# Antibody swaps against a Mycobacteroides recombinase

Target, a recombinase from Mycobacteroides (possibly a single domain of it): MTTVTYTRAAQSSSKEIAGQQALCRDLCQRRGWEIATEYVDNGYGAFAHRPAFEAMVKAIESGQIQRVVIDAAYRISRSLADMNVFLDLTETHGVEVAIAQQALNAR

Starting antibody Fv, with heavy (HC) and light (LC) chains each numbered sequentially: VH: DVKLQESGGGSVKLGGSLKLSCVVSGFTIEKYSMSWVRQTPEKRLELVAVIWDEEDLTYYPDNVKGRFTISRDNAENTLYLQMSSLKSEDTALYYCAREYQFQYYLDYWGQGTSVTVSS VL: DIQLTQSPASLAVSLGQRATISCRASQSFIEDGFFFFHWYQHKPGQPPKLLIKYVIKLASGVPARFSGSGSGTDFTLNIHPVEEEDTATYYCQHGHNGLMTFGGGTKLEIK

Folding the sequences together gives this model.
């Protein structure tokens, strides 16, 4: 299964992106998921055009992705409507969404 | 078609034991987090046990911890709840249910099996 | 731990009118994933059925007369117009830290 991560910082911050990536990578390592691509939108707000997010959406639509890992749900959107559009897309394409702050660690 | 069917309920005396079963079809039980949820006579819904889709990681709320054990037989596509040291508070309709992965909702439920604990 | 308080405990509504069911969370979900808030319908003699997921999203096969809303600690299920088959107990539920908590339920009757 192809696993990807998505990270986003509204203001450009390598530290914030690295922190989000660390949480996503830690979950993937514990689950035995190999990360194929890390999508990064550094310096893009939730309502901005987000080039990495849009590239990820296109890859989902083309069947290239089976799992998306994010640290928190609001990286995708703080809007209920927009988040539901994304979740409809992932459900339609059979893509698992894993949220590192919500997932229990496997033993 | 996804289906879940509980069985094994019945009447049991205080301190007794009972084992519930849930046979599933339409999906592979090992690939999903599975839960037991009970409806009390007061119509409250309570999470009783969870078994996650990874290995044997399980969770129990404090009021059943140490008395109840959730398990599954992947070859038989069957979920179990072993209940022991039963109390009157355990009287309920017991459902098995499937969690939609990492989204924390239960997308399919069984019909339920009734457990009555009497003195 | 998060507690969900539903109100009212029971509700009688005339056919064709609006039913409004409230659920209040003991903690705000805004920053930690408010999306994991769901509603279930439980009719006598049937298994519980997922009705609304992610606060607002109708589950498959659920008619458009059902709707959900909410933010912060306050969430609402609306049914308009109410029909005879809507007689059921309705439960809110949220997921947090891999666990699930249910509200106390609201019994809806059609008068």
């Amino acid at each position: 299964m192809t696993t990807v991560t998505y990270t986003r910082a509204a203001q450009s911050s390598s530290k914030e992106i690295a922190g989000q990536q660390a949480l996503c990578r830690d979950l993937c390592q514990r689950r035995g998921w190999e990360i194929a691509t890390e999508y990064v939108d550094n310096g893009y707000g939730a309502f901005a055009h987000r080039p990495a997010f849009e590239a990820m959406v296109k890859a989902i639509e083309s069947g290239q992705i089976q799992r998306v890992v994010i640290d928190a749900a609001y990286r995708i959107s703080r809007s209920l409507a927009d988040m539901n559009v994304f979740l409809d897309l992932t459900e339609t394409h059979g893509v698992e969404v894993a949220i590192a702050q919500q997932a229990l660690n496997a033993r | 078609d996804v289906k879940l069917q509980e069985s094994g309920g019945g009447s049991v005396k205080l301190g007794g034991s009972l084992k519930l079963s849930c046979v599933v079809s339409g999906f592979t039980i090992e690939k999903y987090s599975m839960s037991w949820v009970r409806q009390t006579p007061e119509k409250r819904l309570e999470l009783v046990a969870v078994i996650w889709d990874e290995e044997d990681l399980t969770y129990y709320p404090d009021n059943v911890k140490g008395r109840f054990t959730i398990s599954r037989d992947n070859a038989e596509n069957t979920l179990y709840l072993q209940m022991s040291s039963l109390k009157s508070e355990d009287t309920a309709l017991y459902y098995c249910a499937r969690e939609y992965q990492f989204q924390y909702y239960l997308d399919y439920w069984g019909q339920g099996t009734s457990v009555t604990v009497s003195s | 731990d998060i507690q969900l308080t539903q109100s009212p405990a029971s509700l009688a509504v005339s056919l064709g009118q609006r039913a409004t069911i409230s659920c209040r969370a003991s903690q705000s979900f805004i920053e930690d994933g408010f999306f994991f808030f769901h509603w279930y319908q439980h009719k006598p003699g049937q298994p519980p059925k997922l009705l609304i997921k992610y606060v607002i999203k109708l589950a498959s096969g659920v008619p458009a007369r059902f709707s959900g809303s909410g933010s912060g600690t306050d969430f609402t299920l609306n049914i308009h117009p109410v029909e005879e088959e809507d007689t059921a107990t309705y439960y809110c539920q949220h997921g947090h830290n891999g666990l699930m908590t249910f509200g106390g339920g609201t019994k809806l009757e059609i008068k």

All structures and binding effects here are predicted by computation, and none was measured.

## Round 1: LC F35Y

LC F35, in CDR-L1, rests against the target's A73, L80 and M83. With tyrosine in its place, computed binding goes down from the starting level. The complex can no longer be modelled reliably, so the new contacts are unknown. A hydroxyl may be costly to bury in such a nonpolar patch.

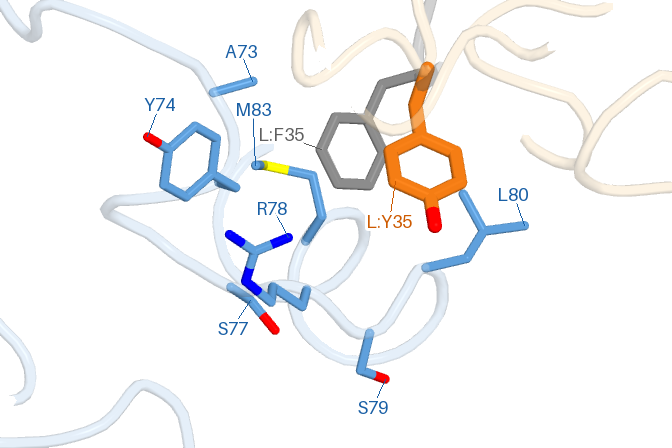
LC F35Y near target A73, L80 and M83, with the old side chain gray, the new one orange and target residues blue. Only one of the repeated predictions is pictured each time, with dashes for its possible hydrogen bonds; the discussion ignores those that don't recur across predictions.

## Round 2: HC Y105M

HC Y105, in CDR-H3, only grazes target E91. Methionine leaves computed binding about level with the start and is not kept. It finds no lasting partner, and the antibody shifts, trading contacts with target W33 and A98 for others with E96 and A106. The tyrosine seems to contribute little.

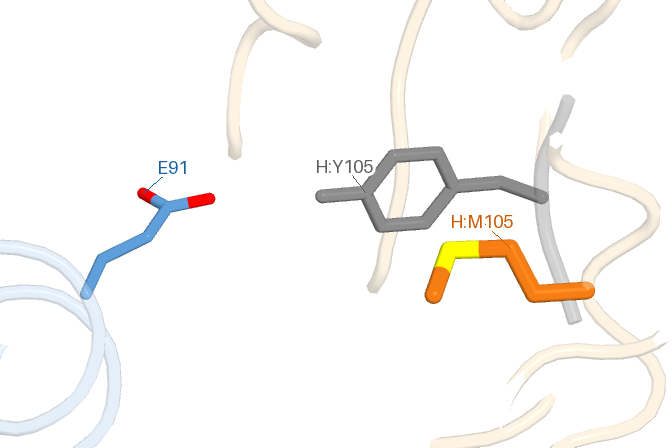
HC Y105M beside target E91.

## Round 3: HC Y105F

This swap keeps the ring of HC Y105, the residue skimming target E91, but removes its hydroxyl. Again the prediction hardly moves, and tyrosine stays. Phenylalanine has no stable contact either, which suggests a tolerant position at the rim of the site.

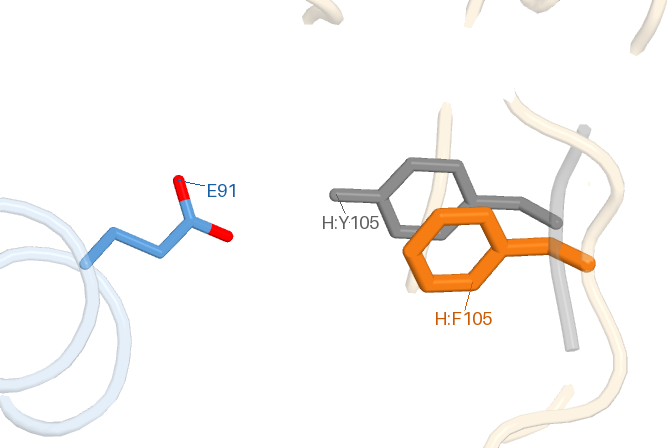
HC Y105F beside target E91.

## Round 4: LC H96W

LC H96, in CDR-L3, just brushes target Q102. The tryptophan version scores above the start in predicted binding and becomes the best design so far. LC W96 packs against Q102, while LC D32 gains contact with target Y74 and LC K57 with target L87. The larger ring probably fills space that histidine leaves open.

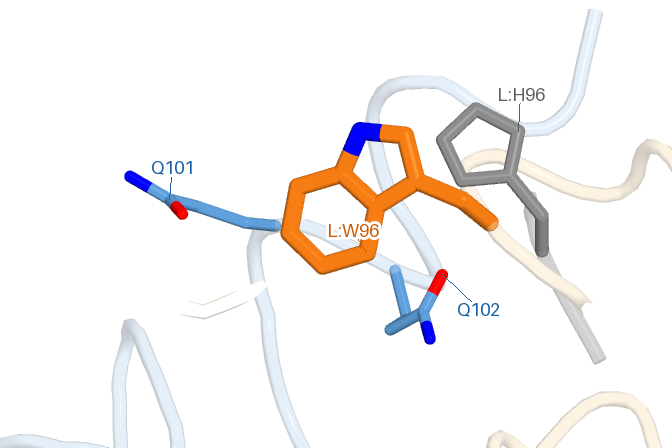
LC H96W with target Q101 and Q102.

## Round 5: HC F102V and LC F34L

HC F102, in CDR-H3, lies against target R31, W33, A98 and A103, and LC F34, in CDR-L1, meets target L80. When both become smaller aliphatic residues, computed binding goes down sharply. No trustworthy pose emerges. Lost aromatic surface is a plausible cause, though neither swap can be singled out.

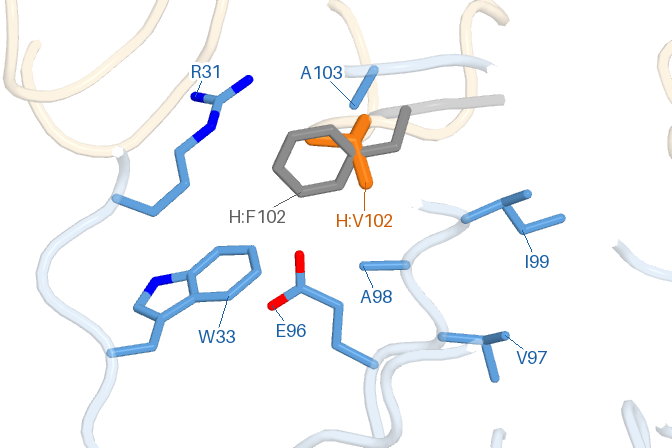
HC F102V among target R31, W33, A98 and A103.

## Round 6: HC Q101F and LC D32Q

HC Q101, in CDR-H3, lightly touches target E96 and V97. LC D32, in CDR-L1, sits against target A72, A73 and Y74 and hydrogen-bonds to the backbone of the latter two. The pair scores below the best design so far in predicted binding.

HC F101 packs against target R31, W33 and E96. LC Q32 still touches target Y74 and bonds to target Q101, but the backbone bonds are gone. Their loss may outweigh the added packing, or the ring may suit its charged neighbours poorly.

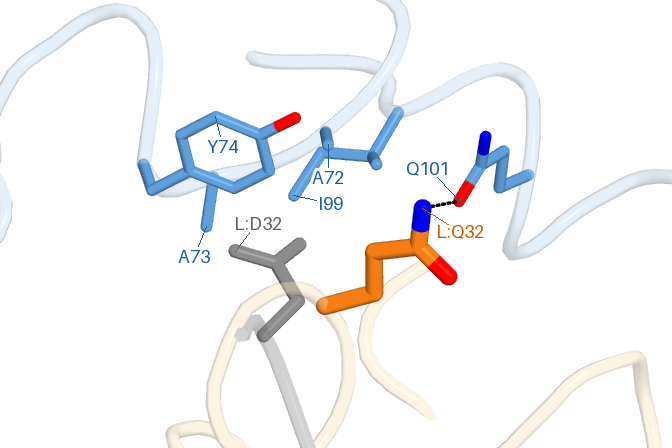
LC D32Q near target A73, Y74 and Q101.

## Round 7: HC L57N and LC N97Q

HC L57, in CDR-H2, leans on target R107. LC N97, in CDR-L3, touches target N105 and bonds through its own backbone to target Q102. Computed binding goes up, and both swaps join LC W96 in the best design so far.

HC N57 hardly reaches R107. LC Q97 keeps the earlier contacts, packs against Q102, and adds hydrogen bonds to target N105 and the backbone of target Q101. The longer amide's reach could explain the gain, but neither swap is tested alone.

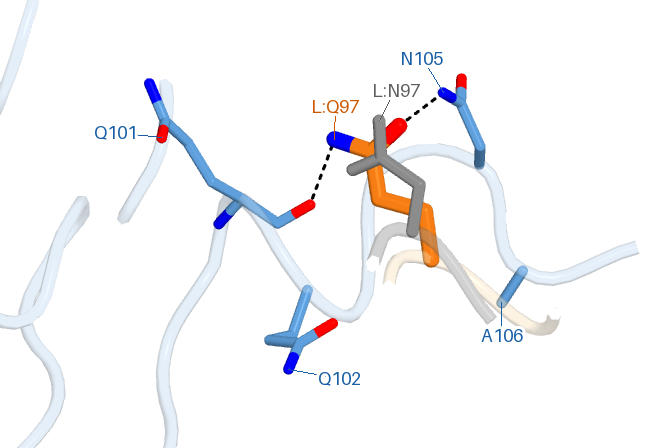
LC N97Q with target Q101, Q102 and N105.

## Round 8: LC D32I and LC F36L

LC D32 bonds to the backbone of target A73 and Y74, while LC F36, also in CDR-L1, covers target I99 and Q102. With isoleucine and leucine there, computed binding goes down.

LC I32 touches target Q101 and forms a backbone-to-backbone bond with A73, but its side chain cannot accept hydrogen bonds as aspartate does. LC L36 retains Q102 and loses I99. Either loss could matter.

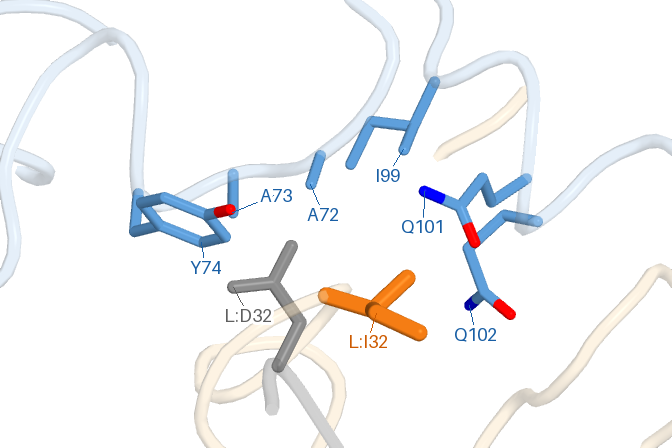
LC D32I near target A73, Y74 and Q101.

## Round 9: HC F102I and LC V55M

HC F102 now contacts target R31, W33 and A103, and LC V55, in CDR-L2, contacts target L80. In the prediction, this pair scores far below the best design so far.

HC I102 meets target L27 and A98 instead, while LC M55 stays on L80 and LC F35 loses it. Both large drops involving HC F102 remove its ring, hinting that it matters, but each comes with a second swap.

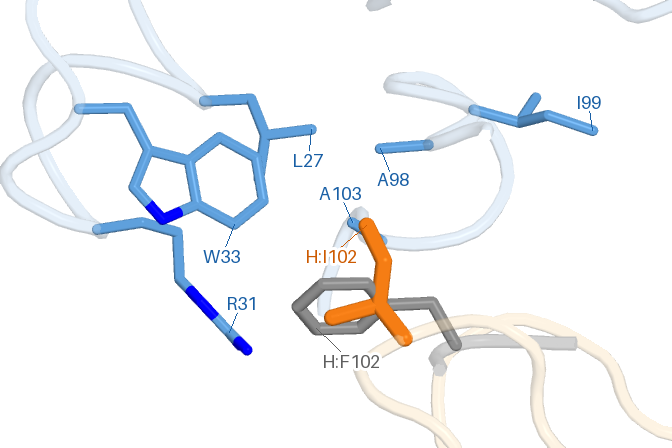
HC F102I among target L27, R31, W33 and A98.

## Round 10: LC W96H

LC W96, packed against target Q102, returns to histidine. Computed binding goes down steeply. Histidine again makes only glancing contact, and neighbouring LC G95 loses its backbone bond to Q102. This lone swap confirms the predicted value of tryptophan, which may also help hold the loop in place.

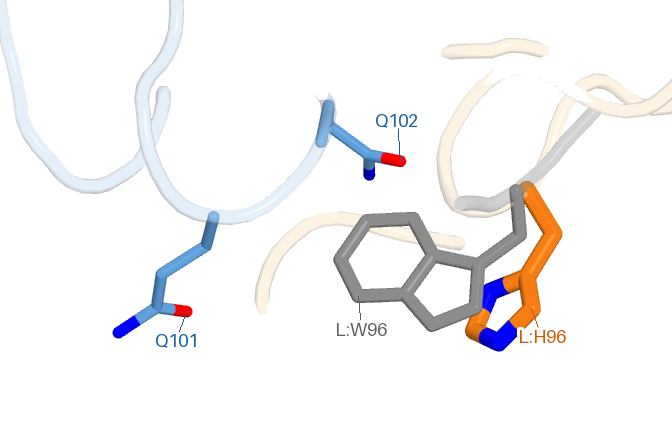
LC W96H with target Q101 and Q102.

## Round 11: LC F36Y

A hydroxyl is added to LC F36, the ring on target I99 and Q102. Predicted binding scores below that of the best design so far. Tyrosine keeps both partners, and CDR-L3 even gains contact with target A106, so the contacts do not explain the decline.

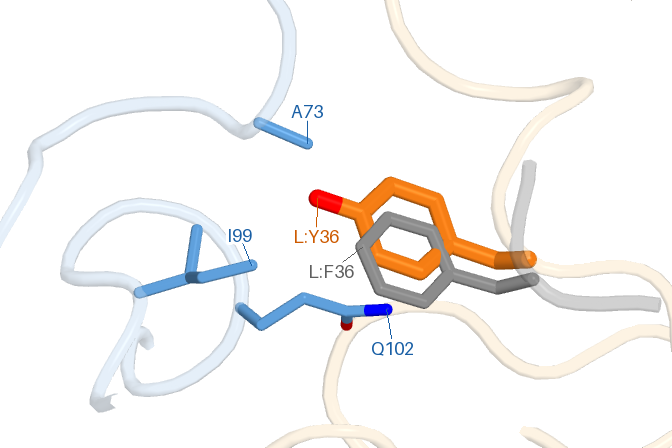
LC F36Y with target I99 and Q102.

## Round 12: HC Y59Q and LC F36S

HC Y59, in CDR-H2, rests on target R107, and LC F36 on target I99 and Q102. Making both smaller and more polar sends computed binding down by a wide margin.

HC Q59 has no persistent partner, and LC S36 scarcely reaches Q102. Nearby, LC D32 loses its bond to target Y74, and LC F35 leaves target L80. Removing the rings probably costs packing and unsettles CDR-L1, with each swap's share unknown.

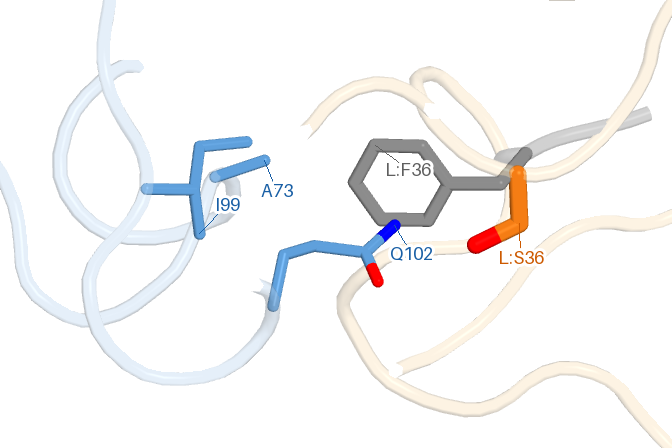
LC F36S near target I99 and Q102.

## Round 13: LC G95M

LC G95, in CDR-L3, bonds through its backbone to target Q102. With methionine, computed binding is essentially unchanged, so glycine stays. The bond survives and the new side chain adds no contact, probably because the main chain does the work here.

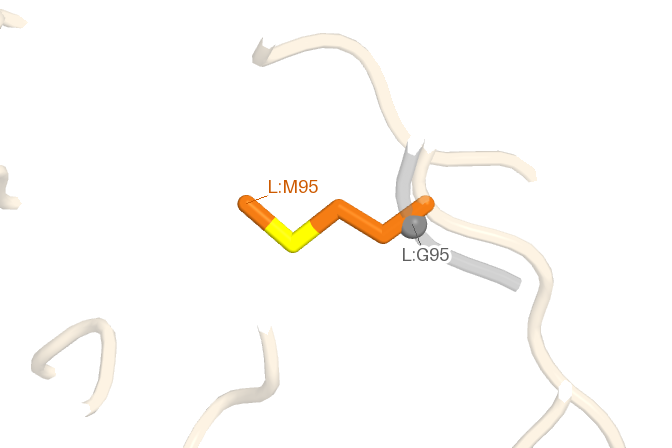
LC G95M, with no target residue close enough to draw.

## Round 14: LC F35V and LC F36M

These adjacent rings cover target A73, L80 and M83 (LC F35) and target I99 and Q102 (LC F36). Valine and methionine together score far below the best design so far in predicted binding. The model finds no dependable pose. Both replacements are nonpolar, so size and shape seem to count as well as hydrophobicity.

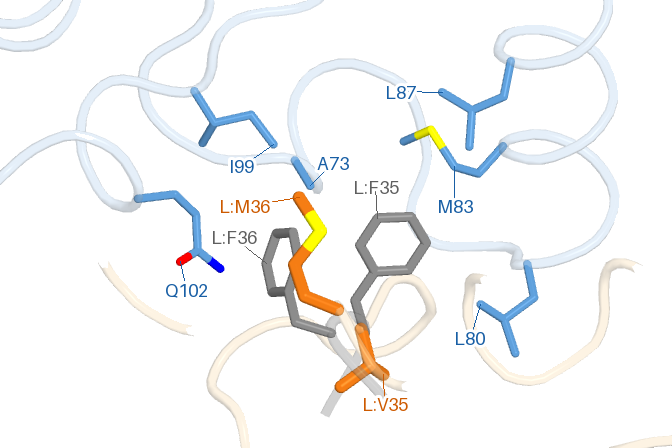
LC F35V and F36M near target L80, M83, I99 and Q102.

## Round 15: HC Q101E

HC Q101 now packs against target E96 and hydrogen-bonds to it. Computed binding goes up with glutamate, making this the best design so far.

HC E101 forms a salt bridge with target R31, while HC D53 gives up its own. HC F102 leaves R31 and gains target L27 and A98. The new charge may be better placed to pair with the arginine, letting the ring settle on nonpolar residues.

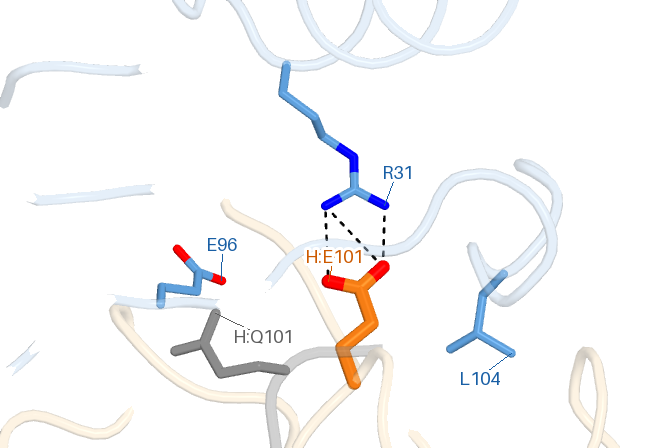
HC Q101E with target R31 and E96.

## Round 16: LC F29K

LC F29, in CDR-L1, has no consistent contact with the target. With lysine there, computed binding goes down. Lysine makes no lasting contact either, though HC F102 loses its hold on target I99 and Q102. The effect looks indirect: the ring might support the loop's shape, but the contacts do not establish that.

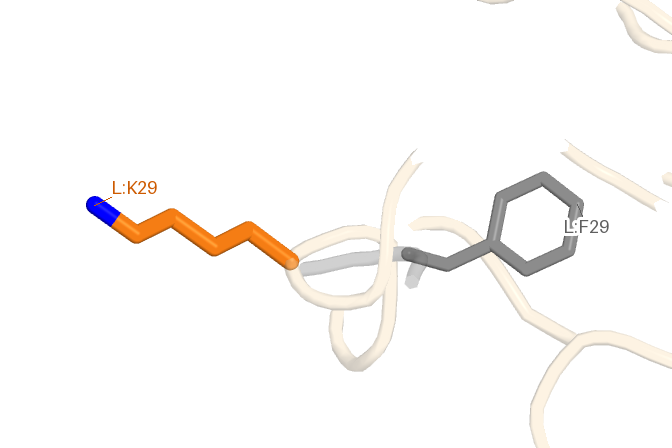
LC F29K, with no target residue close enough to draw.

## The resulting design

The best design overall comes from round 15 and carries HC L57N, HC Q101E, LC H96W and LC N97Q. Its predicted binding scores far above the start, and its interface is modelled with confidence.

Final sequence: VH: DVKLQESGGGSVKLGGSLKLSCVVSGFTIEKYSMSWVRQTPEKRLELVAVIWDEEDNTYYPDNVKGRFTISRDNAENTLYLQMSSLKSEDTALYYCAREYEFQYYLDYWGQGTSVTVSS VL: DIQLTQSPASLAVSLGQRATISCRASQSFIEDGFFFFHWYQHKPGQPPKLLIKYVIKLASGVPARFSGSGSGTDFTLNIHPVEEEDTATYYCQHGWQGLMTFGGGTKLEIK

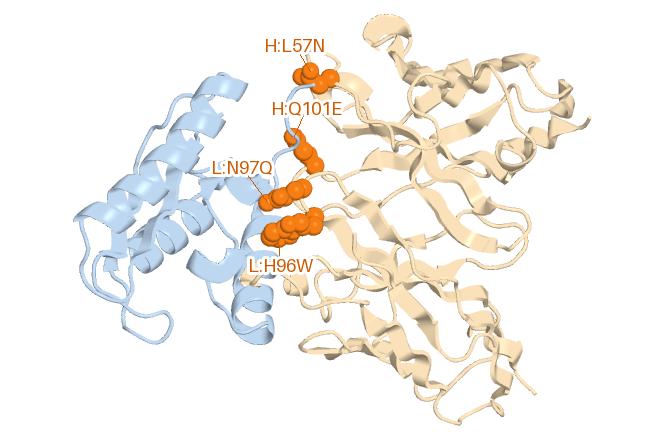
The whole final complex, with the target pale blue, the antibody pale orange and side chains that differ from the start as orange spheres.

## What this target wants

The predictions favor nonpolar cover for the target's helical patch at A73, L80, M83 and L87, centred on phenylalanine at LC 35 and supported by LC F34, Y54, V55 and I56. They also favor phenylalanine at LC 36, over target I99 and Q102. HC F102 covers target L27, W33, A98 and A103, though the case for its ring rests on paired swaps.

Around target Q101 and Q102, the preference is for tryptophan at LC 96 and probably glutamine at LC 97, alongside hydrogen bonds from LC G95 and HC Y104. Glutamate at HC 101 suits target R31, and a short hydrogen-bond acceptor like LC D32 appears to suit the backbone at target A73 and Y74. LC K53 and K57, never varied, pair with the target's acidic D88/E91 patch.

The predictions argue against adding hydroxyls at LC 35 or 36, shrinking the interface rings, or putting lysine at LC 29 despite its lack of contacts. HC 105 and LC 95 tolerate the swaps tried but gain nothing from them.